# A nanobody against a DUF86 protein

The surface covered by this nanobody is a largely helical face of a DUF86 domain-containing protein from Candidatus Muproteobacteria, together with the loops that border it. Nothing here comes from an assay: the structures and all effects on binding are computed.

Target sequence: MYQPKTTEDYLELVDQAIFEVQDLVRCAEEEDDGIVEFAAQLPVYRELAEALQTLRAEVAAGTHKFGDKQDLPFMHLVRQWRSRIPFHVLLGALNTAHKEGF

Starting nanobody: QVQLAESGGGLVQAGGSLRLSCAASGRAYRISSMGWFRQAPGKERDFVAGITWKDGNTYYADSVKGRFTITRDNYKNTLYLQMDSLKPEDTAVYYCKGLVKDKKKGEFYDVWGQGTLVTVSS

Folding the sequences together gives this model.
Amino acid sequence: MYQPKTTEDYLELVDQAIFEVQDLVRCAEEEDDGIVEFAAQLPVYRELAEALQTLRAEVAAGTHKFGDKQDLPFMHLVRQWRSRIPFHVLLGALNTAHKEGF
Amino acid sequence: QVQLAESGGGLVQAGGSLRLSCAASGRAYRISSMGWFRQAPGKERDFVAGITWKDGNTYYADSVKGRFTITRDNYKNTLYLQMDSLKPEDTAVYYCKGLVKDKKKGEFYDVWGQGTLVTVSS
């Protein structure tokens, strides 16, 4: 599904992921009326958002290393919290393209 | 329980304008955000624009920045996409997506509309 062929394609996918996670952060913040399950998820979403913004900055600056065999830093969150992240397939695709390059 | 219906697609000449609508029905008050995606023939579905419902923050794909504007009407539970300066490469089926809260499970899930076709002729 997601198969970026250029750095510009990759940056657009990162922007989509940032939109999705920032939306989850805001939705979870709206539910802070003591709903315990959203409170538990909020730190995860904030960490993911920060990692994606760091990734975006590196890719936009041309300093991100594609073809790296190591996973992107946020992949441990994706694996642990897959059922709570509706767009986890997009995040997996960002990781695959990061590791394989273009 | 949440249903999305797109409308406003059609045939338009290059340089023209079109306005898409996405009406939310059912338990629409559970929608947290909405966005537009598109799928051109033989291509994958791509992000176009999104808006967070509470703060109104907007996001755009680079290919549409400055030409497309996403807006919402909270009273009608309706999302709009104003498309100006249309190009043949904007030809696609446009999909509305909503992020919905499941407060019982503490989860979020996506709801998609059926799509509306936009054809931009040269």
């Amino acid at each position: 599904m997601y198969q970026p062929k250029t750095t510009e394609d990759y940056l657009e996918l990162v922007d989509q992921a940032i939109f999705e996670v920032q939306d989850l952060v805001r939705c979870a913040e709206e539910e802070d009326d003591g709903i315990v399950e959203f409170a538990a998820q909020l730190p995860v979403y904030r960490e993911l958002a920060e990692a994606l913004q760091t990734l975006r900055a590196e890719v936009a600056a041309g300093t991100h290393k594609f073809g790296d065999k190591q996973d992107l830093p946020f992949m441990h969150l994706v694996r642990q919290w897959r059922s709570r992240i509706p767009f986890h397939v997009l995040l997996g695709a960002l990781n695959t393209a990061h590791k394989e390059g273009f | 329980q949440v249903q999305l219906a797109e409308s406003g697609g059609g045939l338009v000449q290059a340089g023209g304008s079109l306005r898409l609508s996405c009406a939310a029905s059912g338990r629409a008050y559970r929608i947290s955000s909405m966005g537009w995606f598109r799928q051109a023939p033989g291509k994958e579905r791509d992000f176009v624009a999104g808006i967070t419902w509470k703060d109104g923050n907007t996001y755009y794909a680079d290919s549409v920045k400055g030409r497309f504007t996403i807006t919402r009407d909270n009273y009608k539970n309706t999302l709009y996409l104003q498309m100006d300066s249309l190009k043949p490469e904007d030809t696609a089926v446009y999909y509305c997506k909503g992020l919905v809260k499941d407060k019982k499970k503490g989860e979020f899930y996506d709801v998609w509309g059926q799509g509306t076709l936009v054809t931009v002729s040269s």

Residues are numbered sequentially along each chain, not by an antibody scheme. Replacements are always in the nanobody, and each round builds on the running best. That is initially the starting design, which has no reliable modelled position on the target.

## The CDR2 and CDR3 loops

Round 1 makes K103→Y in CDR3, and the predicted hold on the target loosens. An aromatic ring takes the place of a flexible positive charge, but neither version docks reliably, so no contact explains the result.

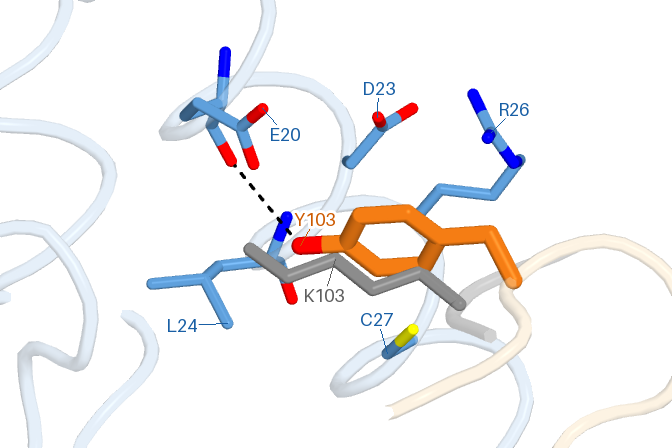
K103→Y near target E20, D23, L24, R26 and C27, with the old binder laid onto the new pose, the old side chain gray, the new one orange and target residues blue. Throughout, dashed lines are the polar contacts of just the one model drawn; a bond that most other predictions lack is treated as absent in the text.

Round 2 pairs T52→D with N57→E in CDR2, a variant predicted to lower affinity. Two extra negative charges might suit this acidic target poorly, though without a settled pose that is only a guess.

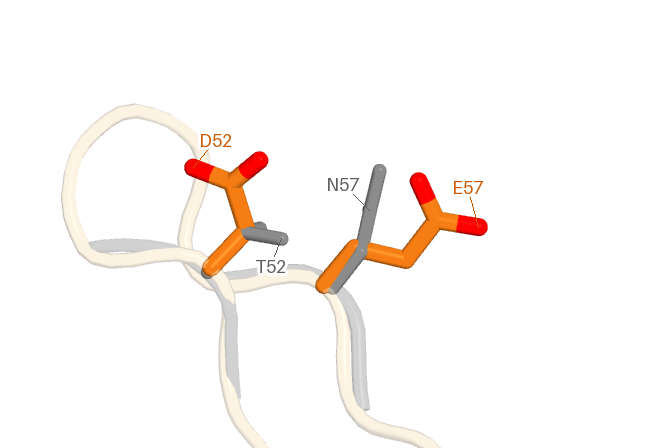
T52→D and N57→E, with no target residue close enough to draw.

Round 3 combines Y59→N in CDR2 with L99→I in CDR3, and the computed outcome is negative for binding. One replacement removes a ring and the other moves a branch closer to the backbone. The binder's placement remains uncertain.

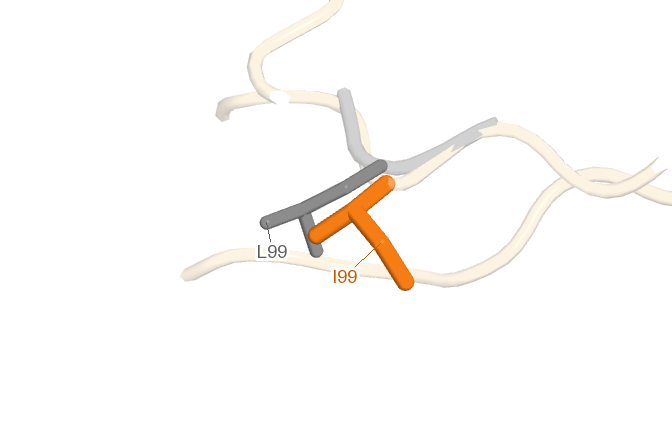
L99→I, with no target residue in range.

Round 4 brings G50→I, I51→F and K54→R into CDR2, and the modelled grip weakens. All three add bulk, but there is no dependable complex in which to judge their fit.

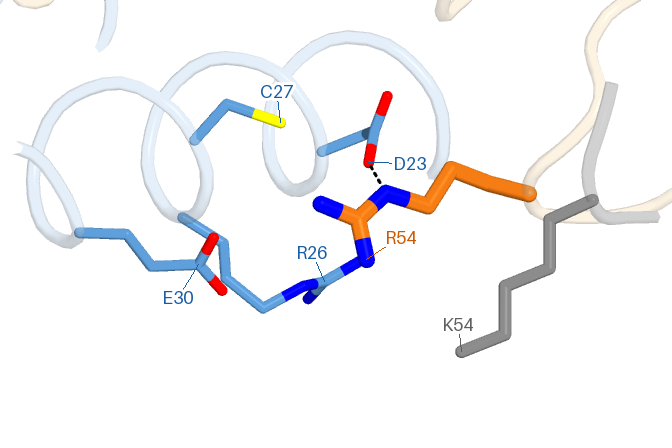
K54→R near target D23, R26, C27 and E30, with the old binder overlaid on the new pose.

Round 5 joins D55→K in CDR2 to K103→Y, and affinity is expected to fall. Reversing the charge at 55 neither makes up for the tyrosine nor settles the pose.

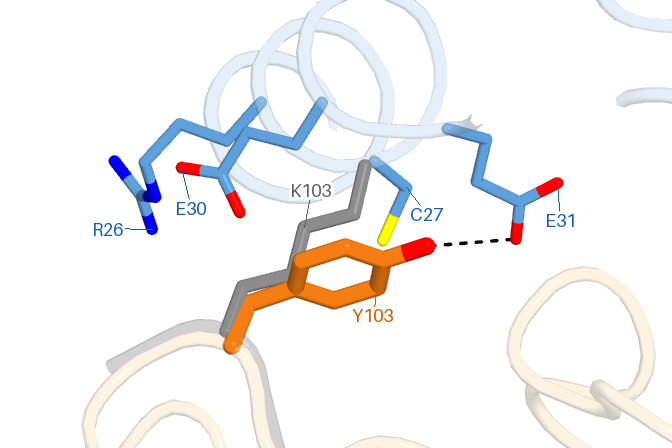
K103→Y near target R26, C27, E30 and E31, with the old binder overlaid on the new pose.

Round 6 tests G50→Q alone, and computed binding falls short of the running best. A polar side chain now occupies a site that had none, with no trustworthy contacts to interpret.

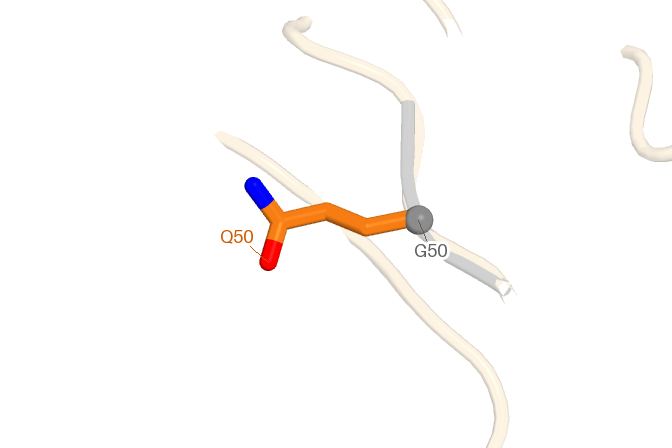
G50→Q, with no target residue nearby to draw.

Round 7 trims CDR2 with D55→G and N57→A, and the predicted hold slackens. Removing these polar groups leaves the docking unresolved.

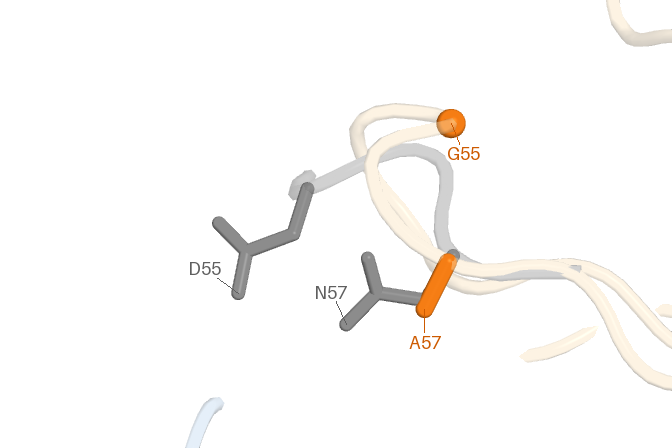
D55→G and N57→A, with no target residue in range.

Round 8 combines T52→E in CDR2 with G106→I and F108→Y in CDR3, a variant modelled as affinity-lowering. Again there is no reliable pose to explain why, and the starting design remains the running best.

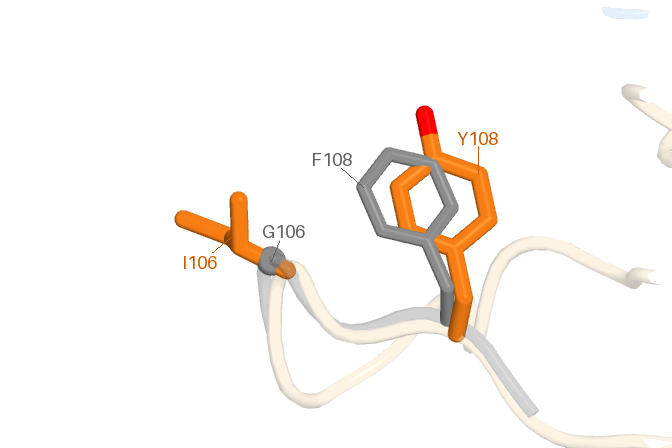
F108→Y and G106→I, with no target residue close enough to show.

## The stem of CDR3 and its neighbours

Round 9 makes D110→I, and the computed outcome is strongly positive for binding. A credible pose appears, with I110 resting on target P86. An aspartate is costly to shield from water against a proline ring, whereas isoleucine can pack there, which probably explains the gain. This variant becomes the running best.

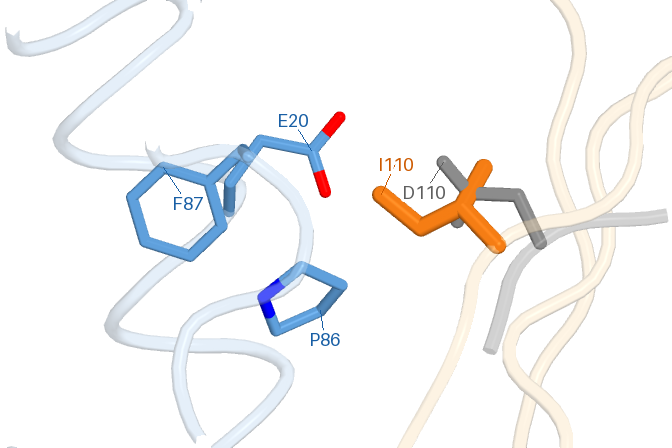
D110→I with target E20, P86 and F87.

Round 10 pairs S33→E in CDR1 with F108→Q, and the predicted hold loosens sharply. Before the change, S33 hydrogen-bonds to target D23, and F108 sits in a mostly nonpolar patch formed by target L24, C27, A28, F38 and Y45. Afterwards the pose is no longer reliable. Placing an acid beside D23 and removing the ring from that patch are both plausible causes.

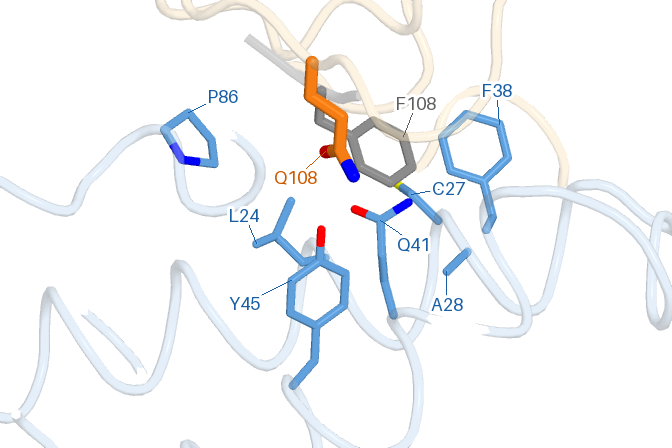
F108→Q laid onto the earlier pose, among target L24, C27, A28, F38, Y45 and P86.

Round 11 tests L99→Y, which is predicted to lower affinity greatly. The leucine lies against target L24 and C27. The tyrosine keeps L24, gives up C27, reaches D23 and P86, and hydrogen-bonds to E20, while binder K101 gains contact with target F38. These added contacts do not explain the drop, though a large ring may fit less comfortably than leucine.

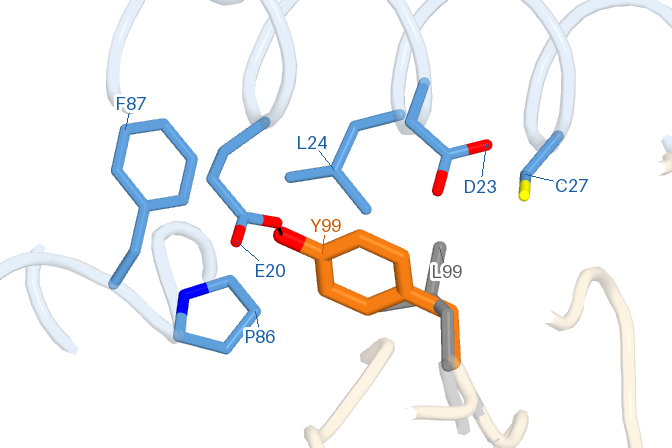
L99→Y with target E20, D23, L24, C27, P86 and F87.

Round 12 combines D55→P with F108→S, and computed binding is far weaker. Proline keeps contact with target E30 and removes a repulsion between two acids. Serine, however, leaves the nonpolar patch and only grazes target S83, R84 and P86. The binder shifts, and its S32, F37 and E44 lose contacts with target C27, Q16 and Q3, respectively. The missing ring is the likelier cause, although it is not tested alone.

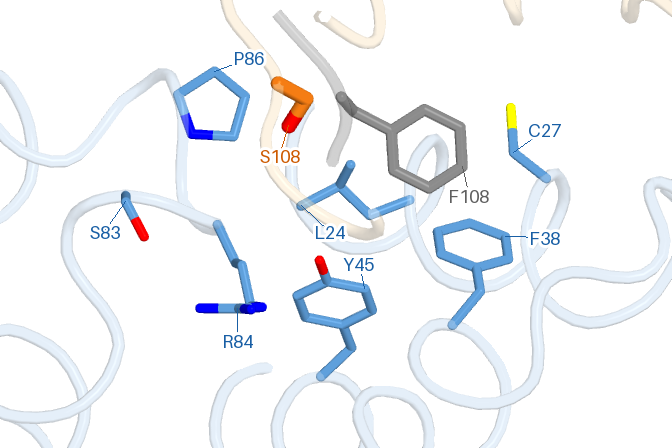
F108→S with target L24, C27, F38, Y45, S83, R84 and P86.

Round 13 makes E107→T and F108→D, and the modelled grip weakens drastically. In the running best, E107 hydrogen-bonds to target S83 and forms a salt bridge with R84. The variant removes that acid, puts another where the ring meets the nonpolar patch, and has no dependable pose. The D110→I design stays in place.

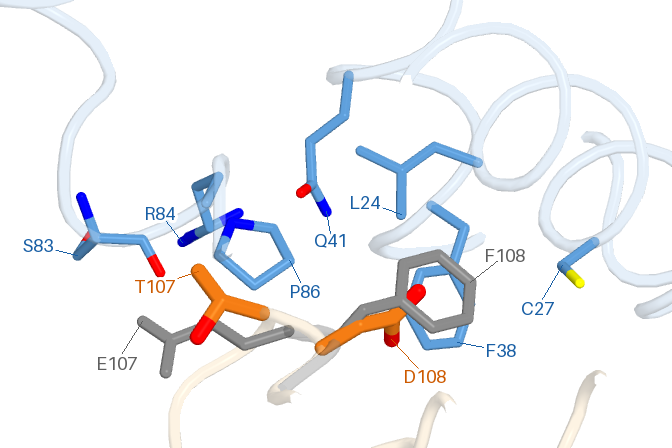
F108→D and E107→T laid onto the earlier pose, near target L24, F38, S83 and R84.

## The tip of CDR3

Round 14 combines S32→A in CDR1 with K105→R and G106→S, a variant predicted to enhance affinity. A32 still lies on target C27, and R105, like the lysine, only brushes target R84. S106 keeps the backbone hydrogen bond to target Q41, adds one to R84 and packs against F38, while binder K54 loses its contacts with target E30. Better seating at 106 may account for the gain, but it is not isolated. All three replacements carry forward.

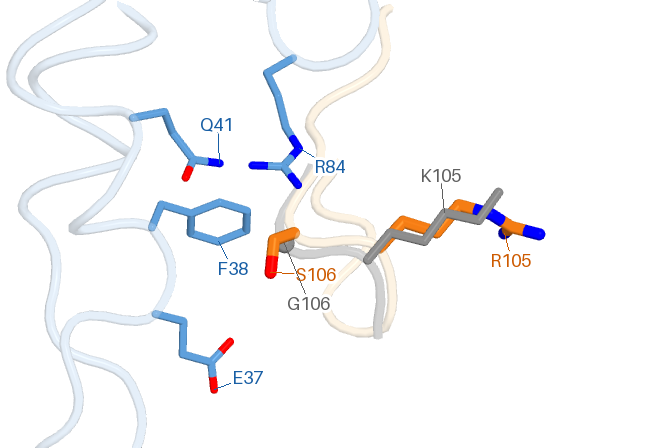
G106→S and K105→R with target E37, F38, Q41 and R84.

Round 15 makes A32→Y, K101→L and S106→W, and the computed outcome is strongly negative for binding. Y32 extends from target C27 to E31 and F38. L101 leaves target F38 and barely reaches V36 and R84. W106 keeps the backbone bond to target R84 but trades F38 and Q41 for I35. The whole binder moves: its K54 and F108 gain contacts, but framework F37 and E44 lose theirs with target Q16, Q3 and L13. The two large rings may be more than the original pose can accommodate.

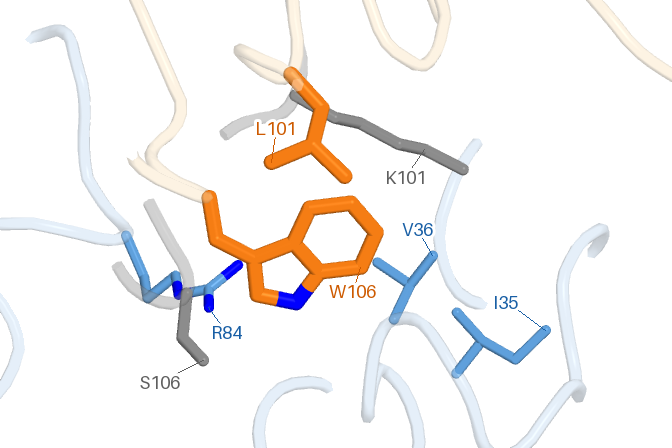
S106→W and K101→L near target I35, V36 and R84, with the old binder overlaid on the new pose.

Round 16 pairs Y59→Q with S106→D, and the predicted hold loosens. Q59 keeps a hydrogen bond to target R26 but packs on F19 instead of R26. D106 forms a salt bridge with target R84, yet loses F38 and Q41 and sits close to the like charge of E37. Elsewhere, binder K54 and K101 gain polar contacts, while L99 loses target D23 and F108 loses target Y45. The new charge pairs apparently do not repay the repulsion and lost packing.

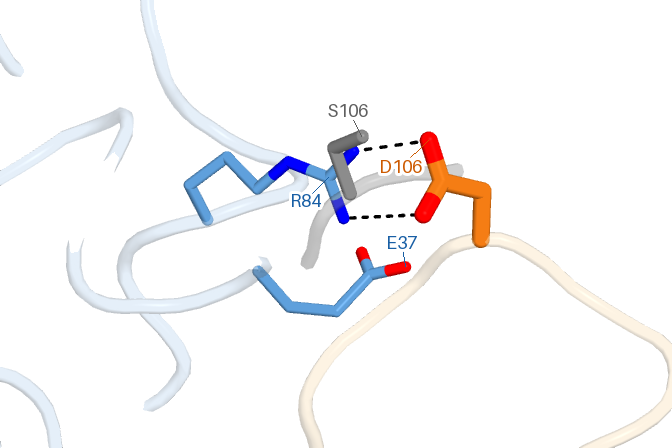
S106→D near target E37 and R84, with the old binder overlaid on the new pose.

Round 17 combines Y29→D in CDR1 with S106→L, and affinity is expected to rise. Neither residue at 29 touches the target consistently. L106 keeps the packing on target F38 and the backbone bond to Q41, though not the one to R84, and binder E107 regains a hydrogen bond to target S83. Leucine plausibly suits the F38 ring better than serine does, but an indirect effect from 29 is possible. Both replacements join the running best.

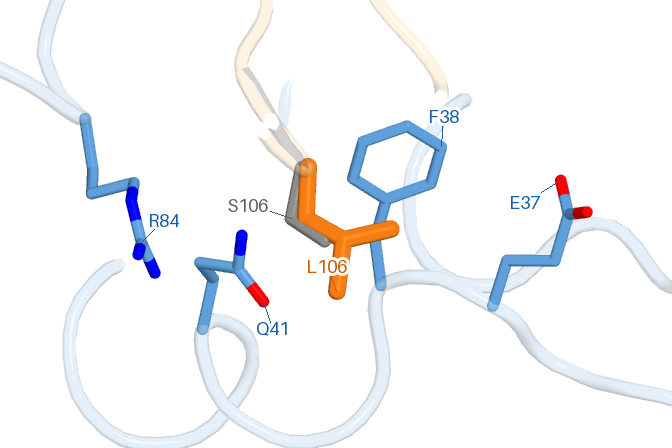
S106→L with target E37, F38, Q41 and R84.

Round 18 tests E107→L, and computed binding is about level with the running best. Leucine still lies against target S83 and R84 but can form neither the hydrogen bond nor the salt bridge. Those bonds seem to add little net benefit here, or nonpolar packing makes up for them. E107 is retained.

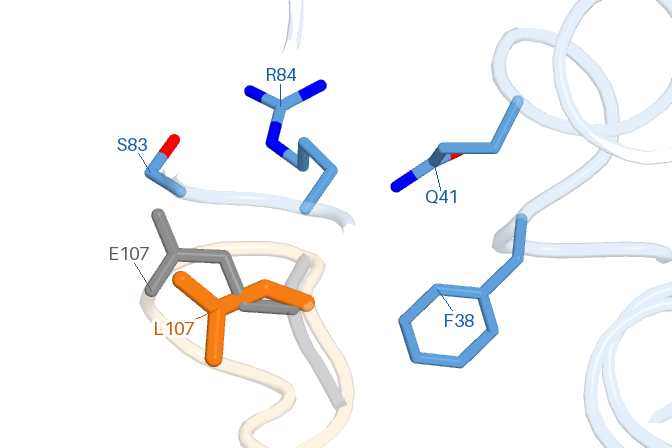
E107→L with target F38, Q41, S83 and R84.

## CDR2 and the start of CDR3

Round 19 pairs W53→F with K97→H, and the predicted hold tightens. Position 53 has no consistent target contact in either form. K97 forms salt bridges with target E20 and D23, whereas H97 packs against E20 and hydrogen-bonds to it. Binder K54 now rests on target E30, K101 packs and hydrogen-bonds at target C27, and D55 no longer crowds E30, although E107 lets go of target S83. A compact, largely neutral histidine may be easier to bury than lysine, but the two replacements are not separated. Both are kept.

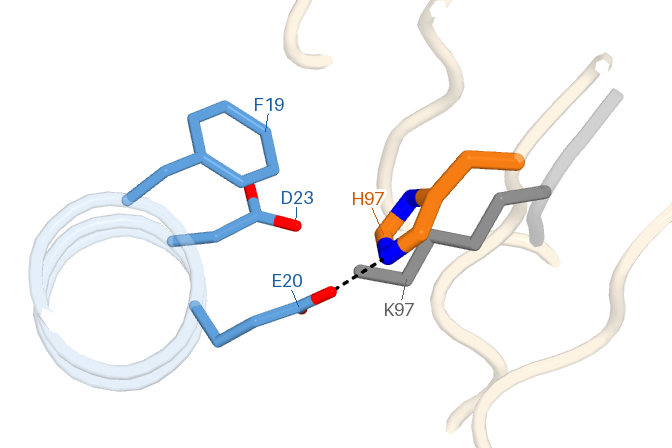
K97→H with target F19, E20 and D23.

## The whole interface

The round 19 design is the best overall, with a confidently modelled interface and far better predicted binding than the start. It carries Y29→D, S32→A, W53→F, K97→H, K105→R, G106→L and D110→I.

Final nanobody: QVQLAESGGGLVQAGGSLRLSCAASGRADRIASMGWFRQAPGKERDFVAGITFKDGNTYYADSVKGRFTITRDNYKNTLYLQMDSLKPEDTAVYYCHGLVKDKKRLEFYIVWGQGTLVTVSS

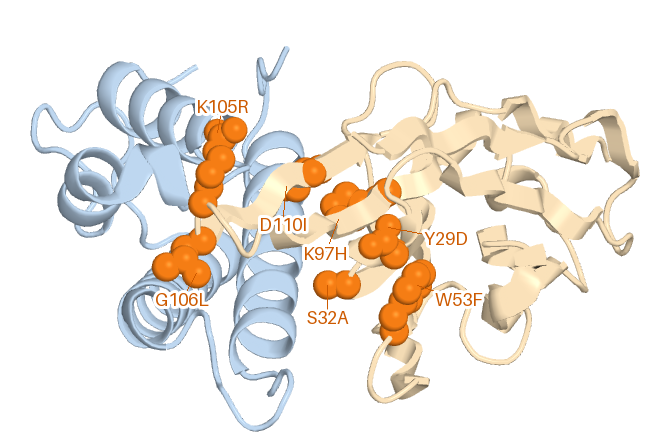
The whole final complex, with the target pale blue, the binder pale orange and side chains that differ from the start as orange spheres.

The predictions favor a nonpolar CDR3 core. The clearest case is isoleucine at 110, against target P86 and F87. Phenylalanine at 108 covers target L24, C27, A28, F38, Y45 and P86, with leucine at 99 alongside on D23, L24 and C27. At 106, a medium-sized uncharged residue such as leucine meets target F38 while its backbone bonds to Q41 and R84. Position 107 accepts either glutamate or leucine.

Around that core, the favored design answers the target's acids with hydrogen-bond donors and positive charges. S33 meets target D23, H97 meets E20, and K54, K101 and K103 pair with target E30 or D32. Binder T52 and Y59 rest on target R26. The framework contributes too, with F37 and F47 on target F19, K43 paired with target E12, and E44 against target L13. Most of these supporting contacts are not tested individually.

The predictions argue against aspartate at 110 and tyrosine at 99. With less certainty, because other replacements accompany them, they also disfavor small or polar residues at 108, acids at 33 or 106, and large rings at 32 or 106. Keeping the nonpolar core seated appears to matter more than adding hydrogen bonds or salt bridges.